# Side-chain replacements in a nanobody against MarA

The target is the multiple antibiotic resistance protein MarA from Actinomycetes.

Target sequence: MAAAGPVAADARHVLADLLYWVDERLHEPLTAPDLARRANMSTRNLTRRFTATTGVTPLRWLHTRRIHRARELLETTDDSIELIASRTGMGTAATLRRHFHRALGVPPDTYRRTFRNPVP

Starting nanobody, numbered sequentially along the chain: EVQLVESGGGVVQPGGSLRLSCAASGFAIIFFYMSWVRQAPGKGPEWVSSISPGRGRTYYADSVKGRFTISRDNSKNTLYLQMNSLRPEDTALYYCAREDLLNFRLDYKSSQGTLVTVSS

Backbone model:
């Protein structure tokens, strides 16, 4: 990290700041222009740098973070699927169920039950 | 080229402590869920601990809660696992893993891992 060239280090710091900012706002309807504005870049430049750093576009990464947050809430809270969908920016329970199942291979209710199910 | 190199394993008595390190290269660990996975002889892989992108929220398997601490140093691009109060059942080959942002699976088979043996 510190040994990387100045341009690479600058990109990592800006993108890390964006990551922190996004994590506090997953419930909001964030768009690529919103992310680019926060990073003080054009949308094209943000996408190029983000893809180089992470292998995915900023919006794909945002979707991934929403799934991550839903997984965390399923593991650590008793929140309803409806509340989790709202807290993660998925909107509805149906949308969360669809995206979560596509990403993780199991429904959210099943994930929570299996995560908490004791292994004899 | 993505590489993960584990170190810090060894032989310790029950109740002892070890600190594992995982030096990452080819990507910035702050953008990924990073995990420790272990595999005891003759058994399948077992998830141990994870740290989330960004703020670094931490997660632990029930079997290690209160005894193990996952952390990272973003400036050194290195993941750590502090293991205290070690038990014979903690004996395993320990791998660090990066979560794939597209399929949400852990990738840990690209390295040799580091062996931890807890024996009285």
């Amino acid at each position: 990290m510190a040994a990387a060239g100045p341009v690479a280090a600058d990109a990592r710091h800006v993108l890390a700041d964006l990551l922190y900012w996004v994590d506090e706002r997953l419930h909001e309807p964030l768009t690529a222009p919103d992310l680019a504005r926060r990073a003080n870049m054009s949308t094209r430049n943000l996408t190029r740098r983000f893809t180089a750093t992470t292998g995915v576009t900023p919006l794909r990464w945002l979707h991934t973070r929403r799934i991550h947050r839903a997984r965390e809430l399923l593991e650590t809270t008793d929140d309803s699927i409806e509340l989790i969908a709202s807290r993660t920016g998925m909107g509805t329970a149906a949308t969360l169920r669809r995206h979560f199942h596509r990403a993780l291979g199991v429904p959210p209710d099943t994930y929570r039950r299996t995560f908490r199910n004791p292994v004899p | 080229e993505v590489q993960l190199v584990e170190s810090g394993g060894g032989v310790v008595q029950p109740g002892g402590s070890l600190r594992l390190s995982c030096a990452a290269s080819g990507f910035a660990i702050i953008f990924f869920y990073m995990s420790w996975v272990r595999q005891a002889p003759g058994k399948g892989p077992e998830w141990v601990s994870s740290i989330s992108p960004g703020r670094g929220r931490t997660y632990y398997a029930d079997s290690v809660k209160g005894r193990f601490t996952i952390s990272r140093d973003n400036s050194k691009n290195t993941l750590y696992l502090q293991m205290n109060s070690l038990r014979p059942e903690d004996t395993a080959l320990y791998y660090c893993a990066r979560e794939d942002l597209l399929n949400f699976r852990l990738d840990y088979k690209s390295s040799q891992g580091t062996l931890v043996t807890v024996s009285s």

All structures and binding effects described here are computed, not measured.

## Glutamate in place of Phe104

The first variant puts glutamate in place of binder Phe104, which rests against target Thr64, Ile67, His68, Ala103 and Leu104. For this variant, we'd expect binding to be much weaker than the starting design's. No reliable binding pose emerges, probably because a charged group suits this largely nonpolar patch poorly. The starting design remains the current lead.

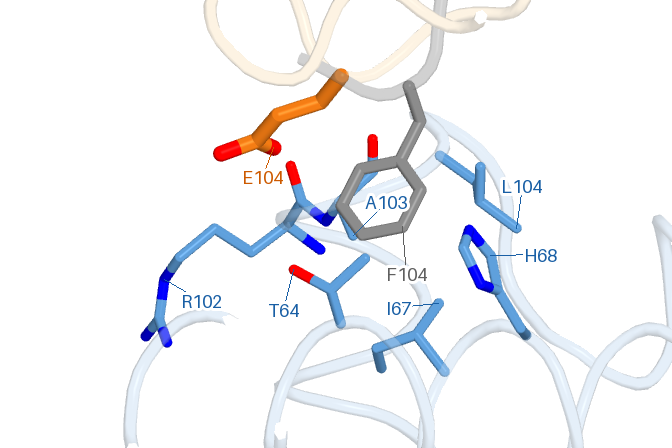
Glutamate (orange) in place of Phe104 (gray), overlaid on the earlier pose, with target Thr64, Ile67, His68, Ala103 and Leu104 in blue. Throughout, dashed lines are the polar contacts of just the one model drawn; only those that persist from model to model count as bonds in the text.

## Glycine in place of Phe104

Glycine replaces the same binder ring, which lies against the target patch around Ile67. The replacement probably impairs binding severely, by the prediction. The complex cannot be modelled with confidence, suggesting that losing the ring is costly even without an added charge.

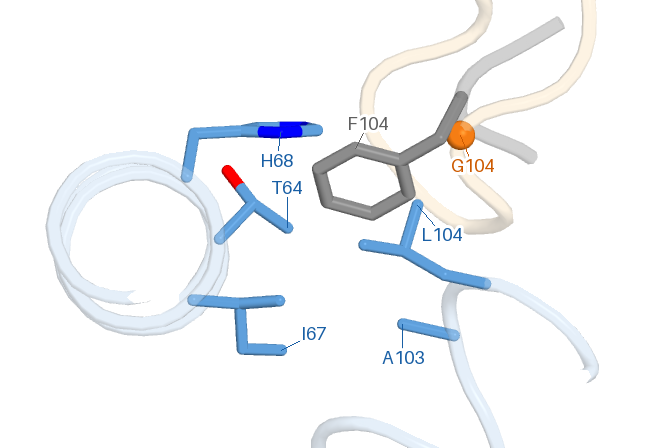
Glycine in place of Phe104, with target Thr64, Ile67, His68, Ala103 and Leu104.

## Tyrosine in place of Pro53

Binder Pro53, in contact with target Leu19 and Arg65, becomes tyrosine. Put simply, the binder is predicted to stick far less tightly. Tyrosine keeps Arg65 but trades Leu19 for target Trp61, while binder Arg57 comes near the like-charged target Arg69. The larger residue may displace or reshape the loop.

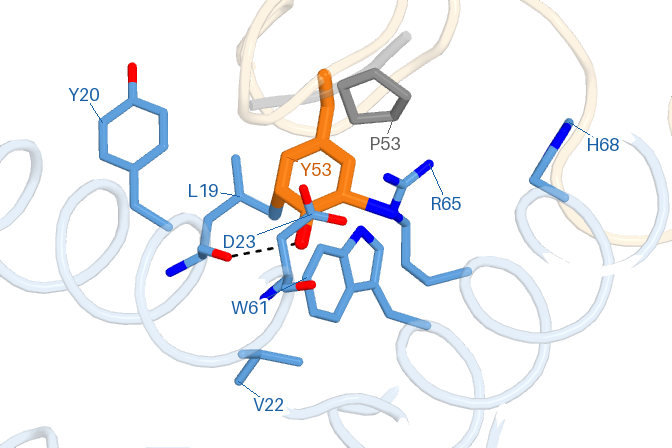
Tyrosine in place of Pro53, with target Leu19, Trp61 and Arg65.

## Tryptophan in place of Glu99

Tryptophan replaces binder Glu99, which hydrogen-bonds to target His68 and forms a salt bridge with target Arg71. We'd expect this variant to bind much more weakly than the current lead. It has no dependable pose, plausibly because a bulky, neutral ring cannot pair with arginine as a carboxylate does.

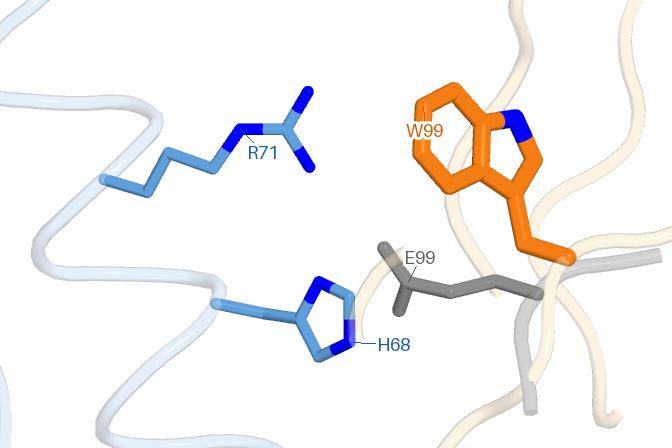
Tryptophan in place of Glu99, with target His68 and Arg71.

## Asparagine in place of Tyr59

Binder Tyr59, which lies against target Glu72 and hydrogen-bonds to it, becomes asparagine. The replacement is predicted to improve binding greatly, and the variant becomes the current lead. Asparagine only grazes target Glu75 and Phe115, while binder Leu101 gains contact with target Trp61. The smaller side chain may let the nanobody settle better, though the contacts alone do not explain so large a gain.

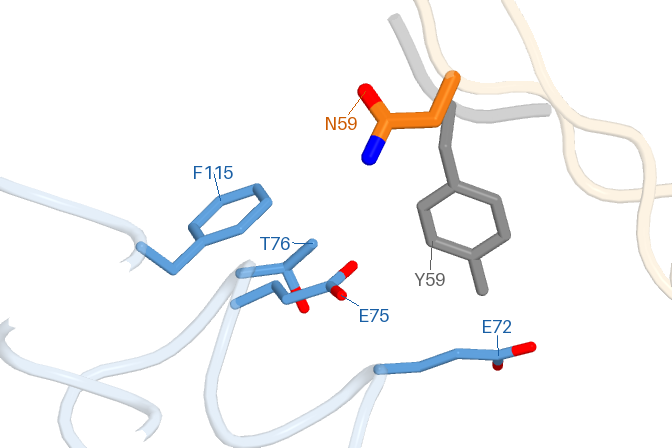
Asparagine in place of Tyr59, with target Glu72, Glu75, Thr76 and Phe115.

## Tyrosine in place of Phe31

Tyrosine replaces binder Phe31, which in the current lead sits among target Leu15, Leu19, Phe50, Thr53 and Thr54. In short, the modelled grip is much looser. Tyrosine hydrogen-bonds to the backbone of target Arg12 but loses Phe50, and binder Leu101 loses target Trp61. Accommodating a hydroxyl in this mostly nonpolar site probably costs more than the bond returns.

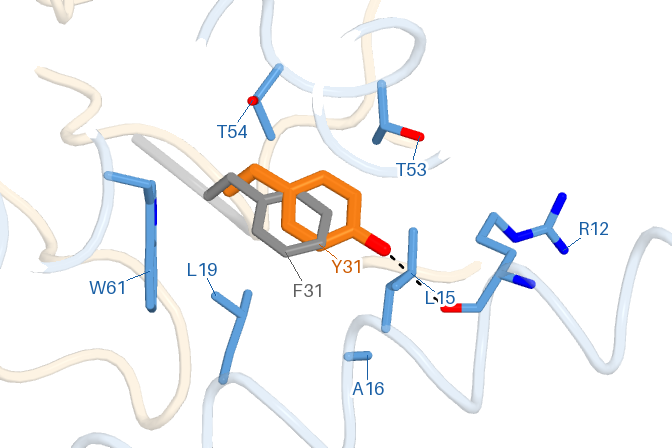
Tyrosine in place of Phe31, with target Arg12, Leu15, Leu19, Thr53 and Thr54.

## Lysine in place of Gly54

Binder Gly54, which only brushes target Leu19, Tyr20 and Asp23, becomes lysine. For this variant, we'd expect binding far weaker than the current lead's. Its placement on the target is uncertain. Despite the nearby aspartate, there may be too little room for a long, charged side chain.

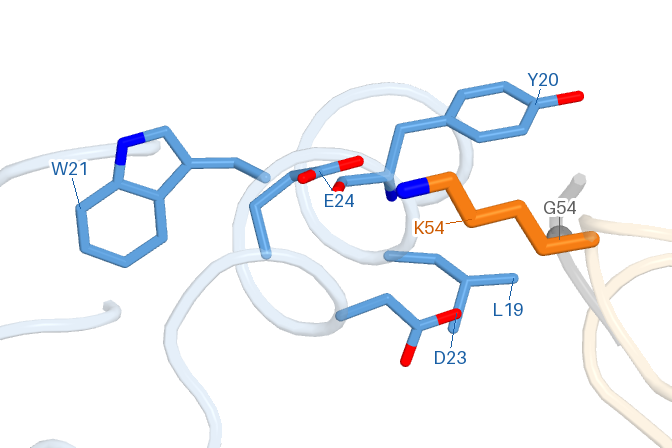
Lysine in place of Gly54, with target Leu19, Tyr20, Asp23 and Glu24.

## Lysine in place of Ala28

Lysine replaces binder Ala28, which touches target Arg12. Computation suggests that this impairs binding sharply. Lysine puts a positive charge beside that arginine, and repulsion is the likely cause. Binder Arg57 gains a salt bridge to target Asp23, but binder Leu101 and Leu102 lose target Trp61 and Arg60, respectively.

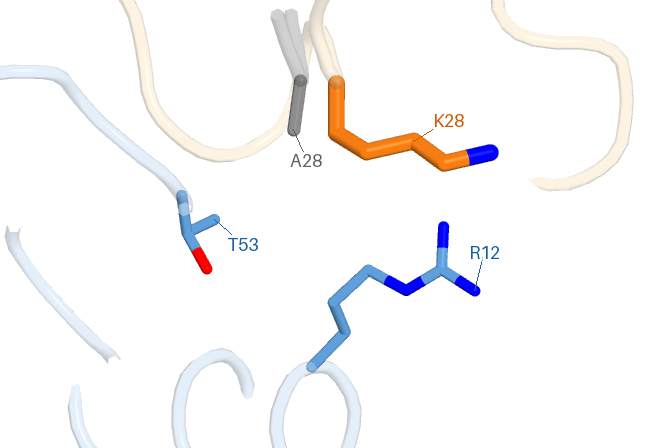
Lysine in place of Ala28, with target Arg12 and Thr53.

## Valine in place of Phe104

Valine replaces binder Phe104, still seated against target Thr64, Ile67, His68, Ala103 and Leu104. Put simply, the binder is expected to hold far less tightly. Valine makes no lasting target contact, and binder Leu102 loses target Arg60, although binder Phe31 gains a backbone hydrogen bond with target Trp61. Together with the glutamate and glycine variants, this suggests that the position needs reach as well as hydrophobicity.

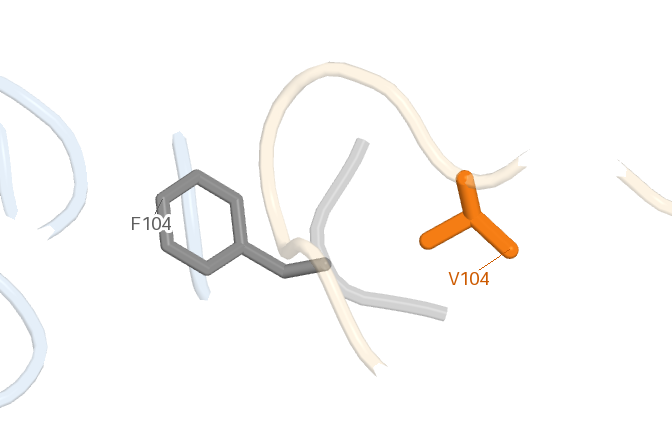
Valine in place of Phe104, with the earlier binder overlaid on the new pose and no target residue near enough to draw.

## Tryptophan in place of Ala28

Binder Ala28, whose methyl group meets target Arg12, becomes tryptophan. We'd expect binding stronger than the current lead's, and this variant takes over, retaining Asn59. Tryptophan also lies against Arg12, while binder Arg55 loses contact with target Tyr20. A broad aromatic face probably suits the arginine, offering more surface without a repelling charge.

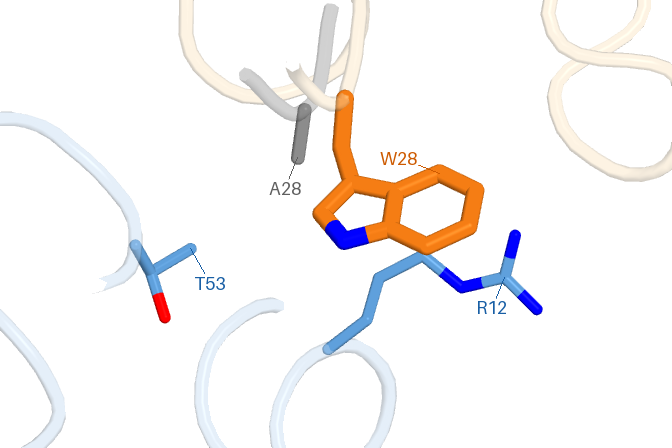
Tryptophan in place of Ala28, with target Arg12 and Thr53.

## Alanine in place of Gly54

Alanine replaces binder Gly54, in glancing contact with target Leu19, Tyr20 and Asp23. The replacement probably makes little difference to predicted binding and is not carried forward. Alanine rests on Leu19 and Tyr20, with a backbone hydrogen bond to the latter, but binder Phe31 loses target Ala16. A methyl group seems to fit, with gains and losses that may cancel.

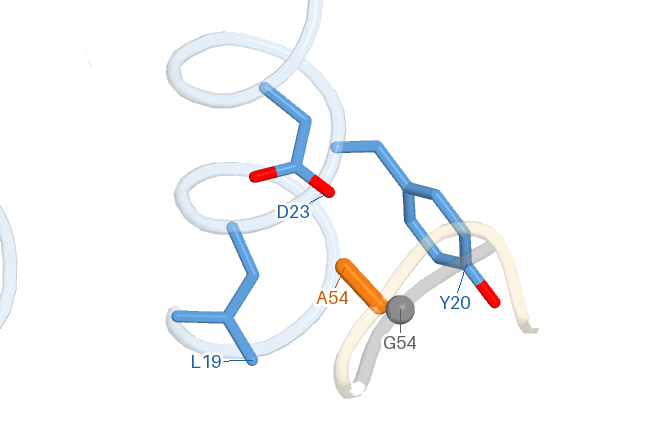
Alanine in place of Gly54, with target Leu19, Tyr20 and Asp23.

## Serine in place of Arg55

Binder Arg55, which lies against target Glu24 and forms a salt bridge with it, becomes serine. In plain terms, the binder is predicted to stick less tightly. Serine makes a backbone hydrogen bond with target Asp23, which apparently does not make up for the lost charge pair.

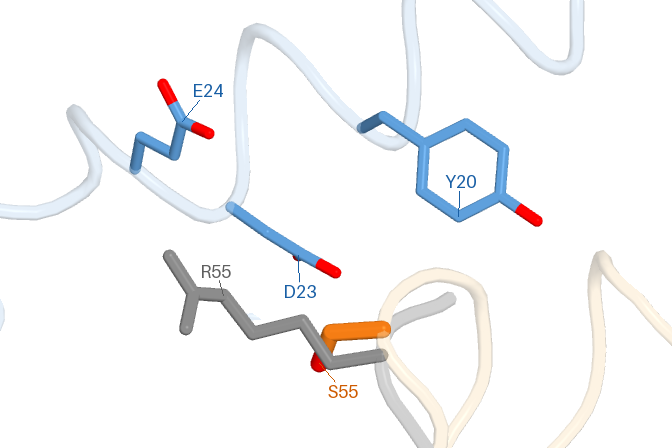
Serine in place of Arg55, with target Tyr20, Asp23 and Glu24.

## Aspartate in place of Glu99

Aspartate replaces binder Glu99, the partner of target His68 and Arg71. For this variant, we'd expect binding much weaker than the current lead's. Aspartate still hydrogen-bonds to His68, but the salt bridge disappears. Binder Leu101 touches target Thr64 without its former backbone hydrogen bond and loses target Trp61, while binder Phe31 loses target Ala16. The shorter acid probably cannot reach Arg71.

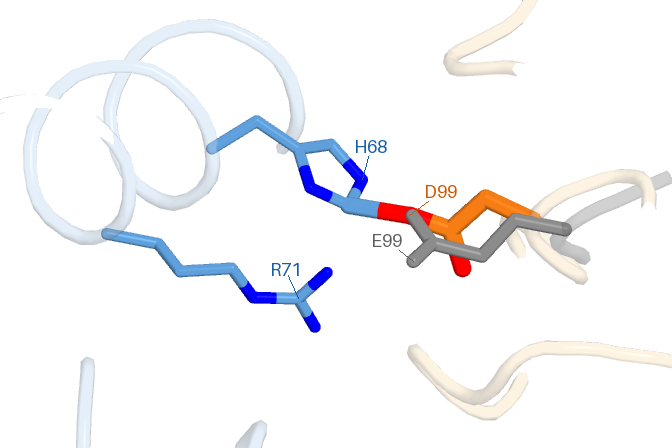
Aspartate in place of Glu99, with target His68 and Arg71.

## Arginine in place of Tyr33

Binder Tyr33, which contacts target His68 and Glu72 and hydrogen-bonds to the latter, becomes arginine. The replacement is predicted to impair binding heavily. Arginine loses those contacts and lies against target Arg71, while binder Leu101 adds contact with target Thr64. Both charge repulsion and the loss of the tyrosine's interactions probably contribute.

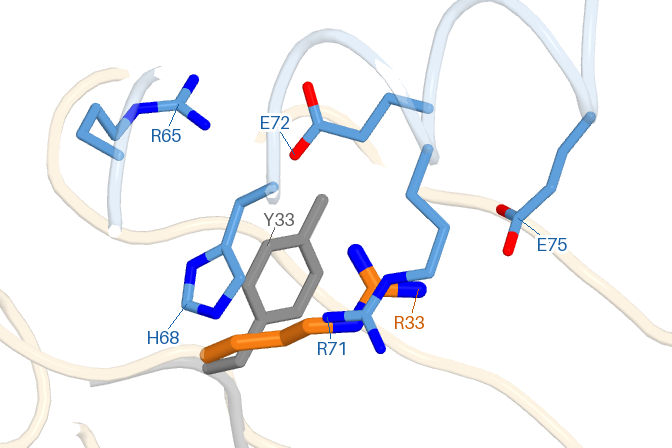
Arginine in place of Tyr33, with target His68, Arg71 and Glu72.

## Glutamate in place of Phe31

Glutamate replaces binder Phe31, now surrounded by target Arg12, Leu15, Ala16, Leu19, Thr53 and Thr54. Put simply, the computed hold on the target is far weaker. No trustworthy pose is found. As with tyrosine, a polar group seems ill suited to this site, even with Arg12 nearby.

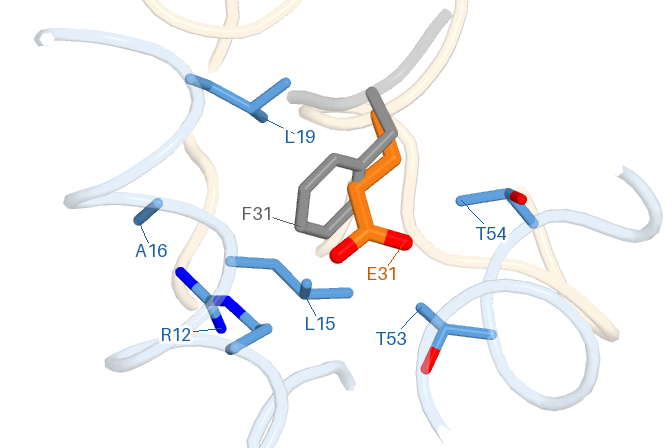
Glutamate in place of Phe31, with target Arg12, Leu15, Ala16, Leu19, Thr53 and Thr54.

## Phenylalanine in place of Trp28

Phenylalanine replaces binder Trp28, which rests against target Arg12. We'd expect binding about on par with the current lead's, and tryptophan stays. Phenylalanine touches target Arg12 and Thr53, and binder Arg55 regains target Tyr20. Either aromatic ring appears to serve here.

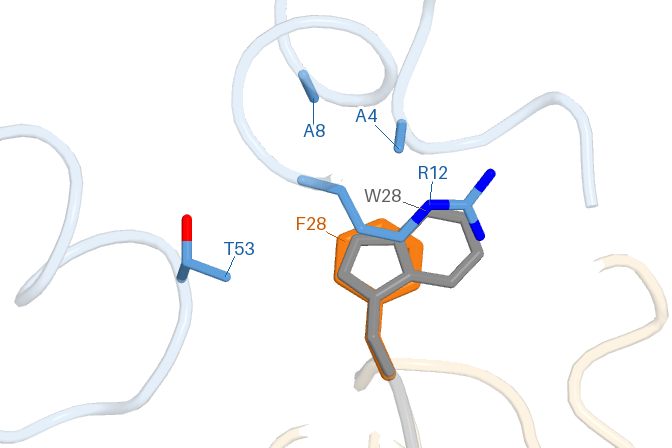
Phenylalanine in place of Trp28, with target Ala4, Ala8, Arg12 and Thr53.

## The final design and what MarA favors

The best design carries tryptophan in place of Ala28 and asparagine in place of Tyr59, and is predicted to bind much more strongly than the starting nanobody. Its interface is modelled with confidence, and binder Asn59 now hydrogen-bonds to target Glu75.

Final sequence: EVQLVESGGGVVQPGGSLRLSCAASGFWIIFFYMSWVRQAPGKGPEWVSSISPGRGRTNYADSVKGRFTISRDNSKNTLYLQMNSLRPEDTALYYCAREDLLNFRLDYKSSQGTLVTVSS

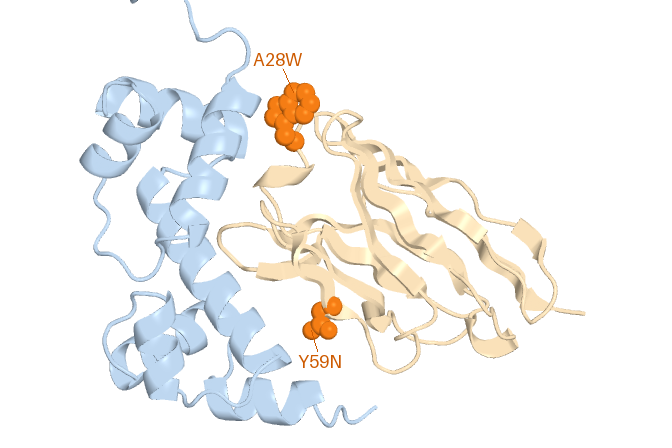
The final complex, with the target pale blue, the binder pale orange and the side chains of binder Trp28 and Asn59 as orange spheres.

The predictions favor large, nonpolar rings at binder position 31, against target Leu15 and Leu19, and at position 104, against the patch around target Ile67. They also favor well-matched polar partners: binder Glu99, long enough to reach target Arg71; binder Tyr33 at target His68 and Glu72; and, less critically, binder Arg55 opposite target Glu24. The predicted gains come from an aromatic residue at position 28, beside target Arg12, and from the compact asparagine at position 59.

On the binder, the predictions argue against positive charge at positions 28 and 33, which face target arginines, and against polar groups at position 31. They also disfavor small or acidic residues at 104, and a shorter acid or bulky ring at 99. Positions 53 and 54 appear best kept compact, with proline at the first and glycine or alanine at the second.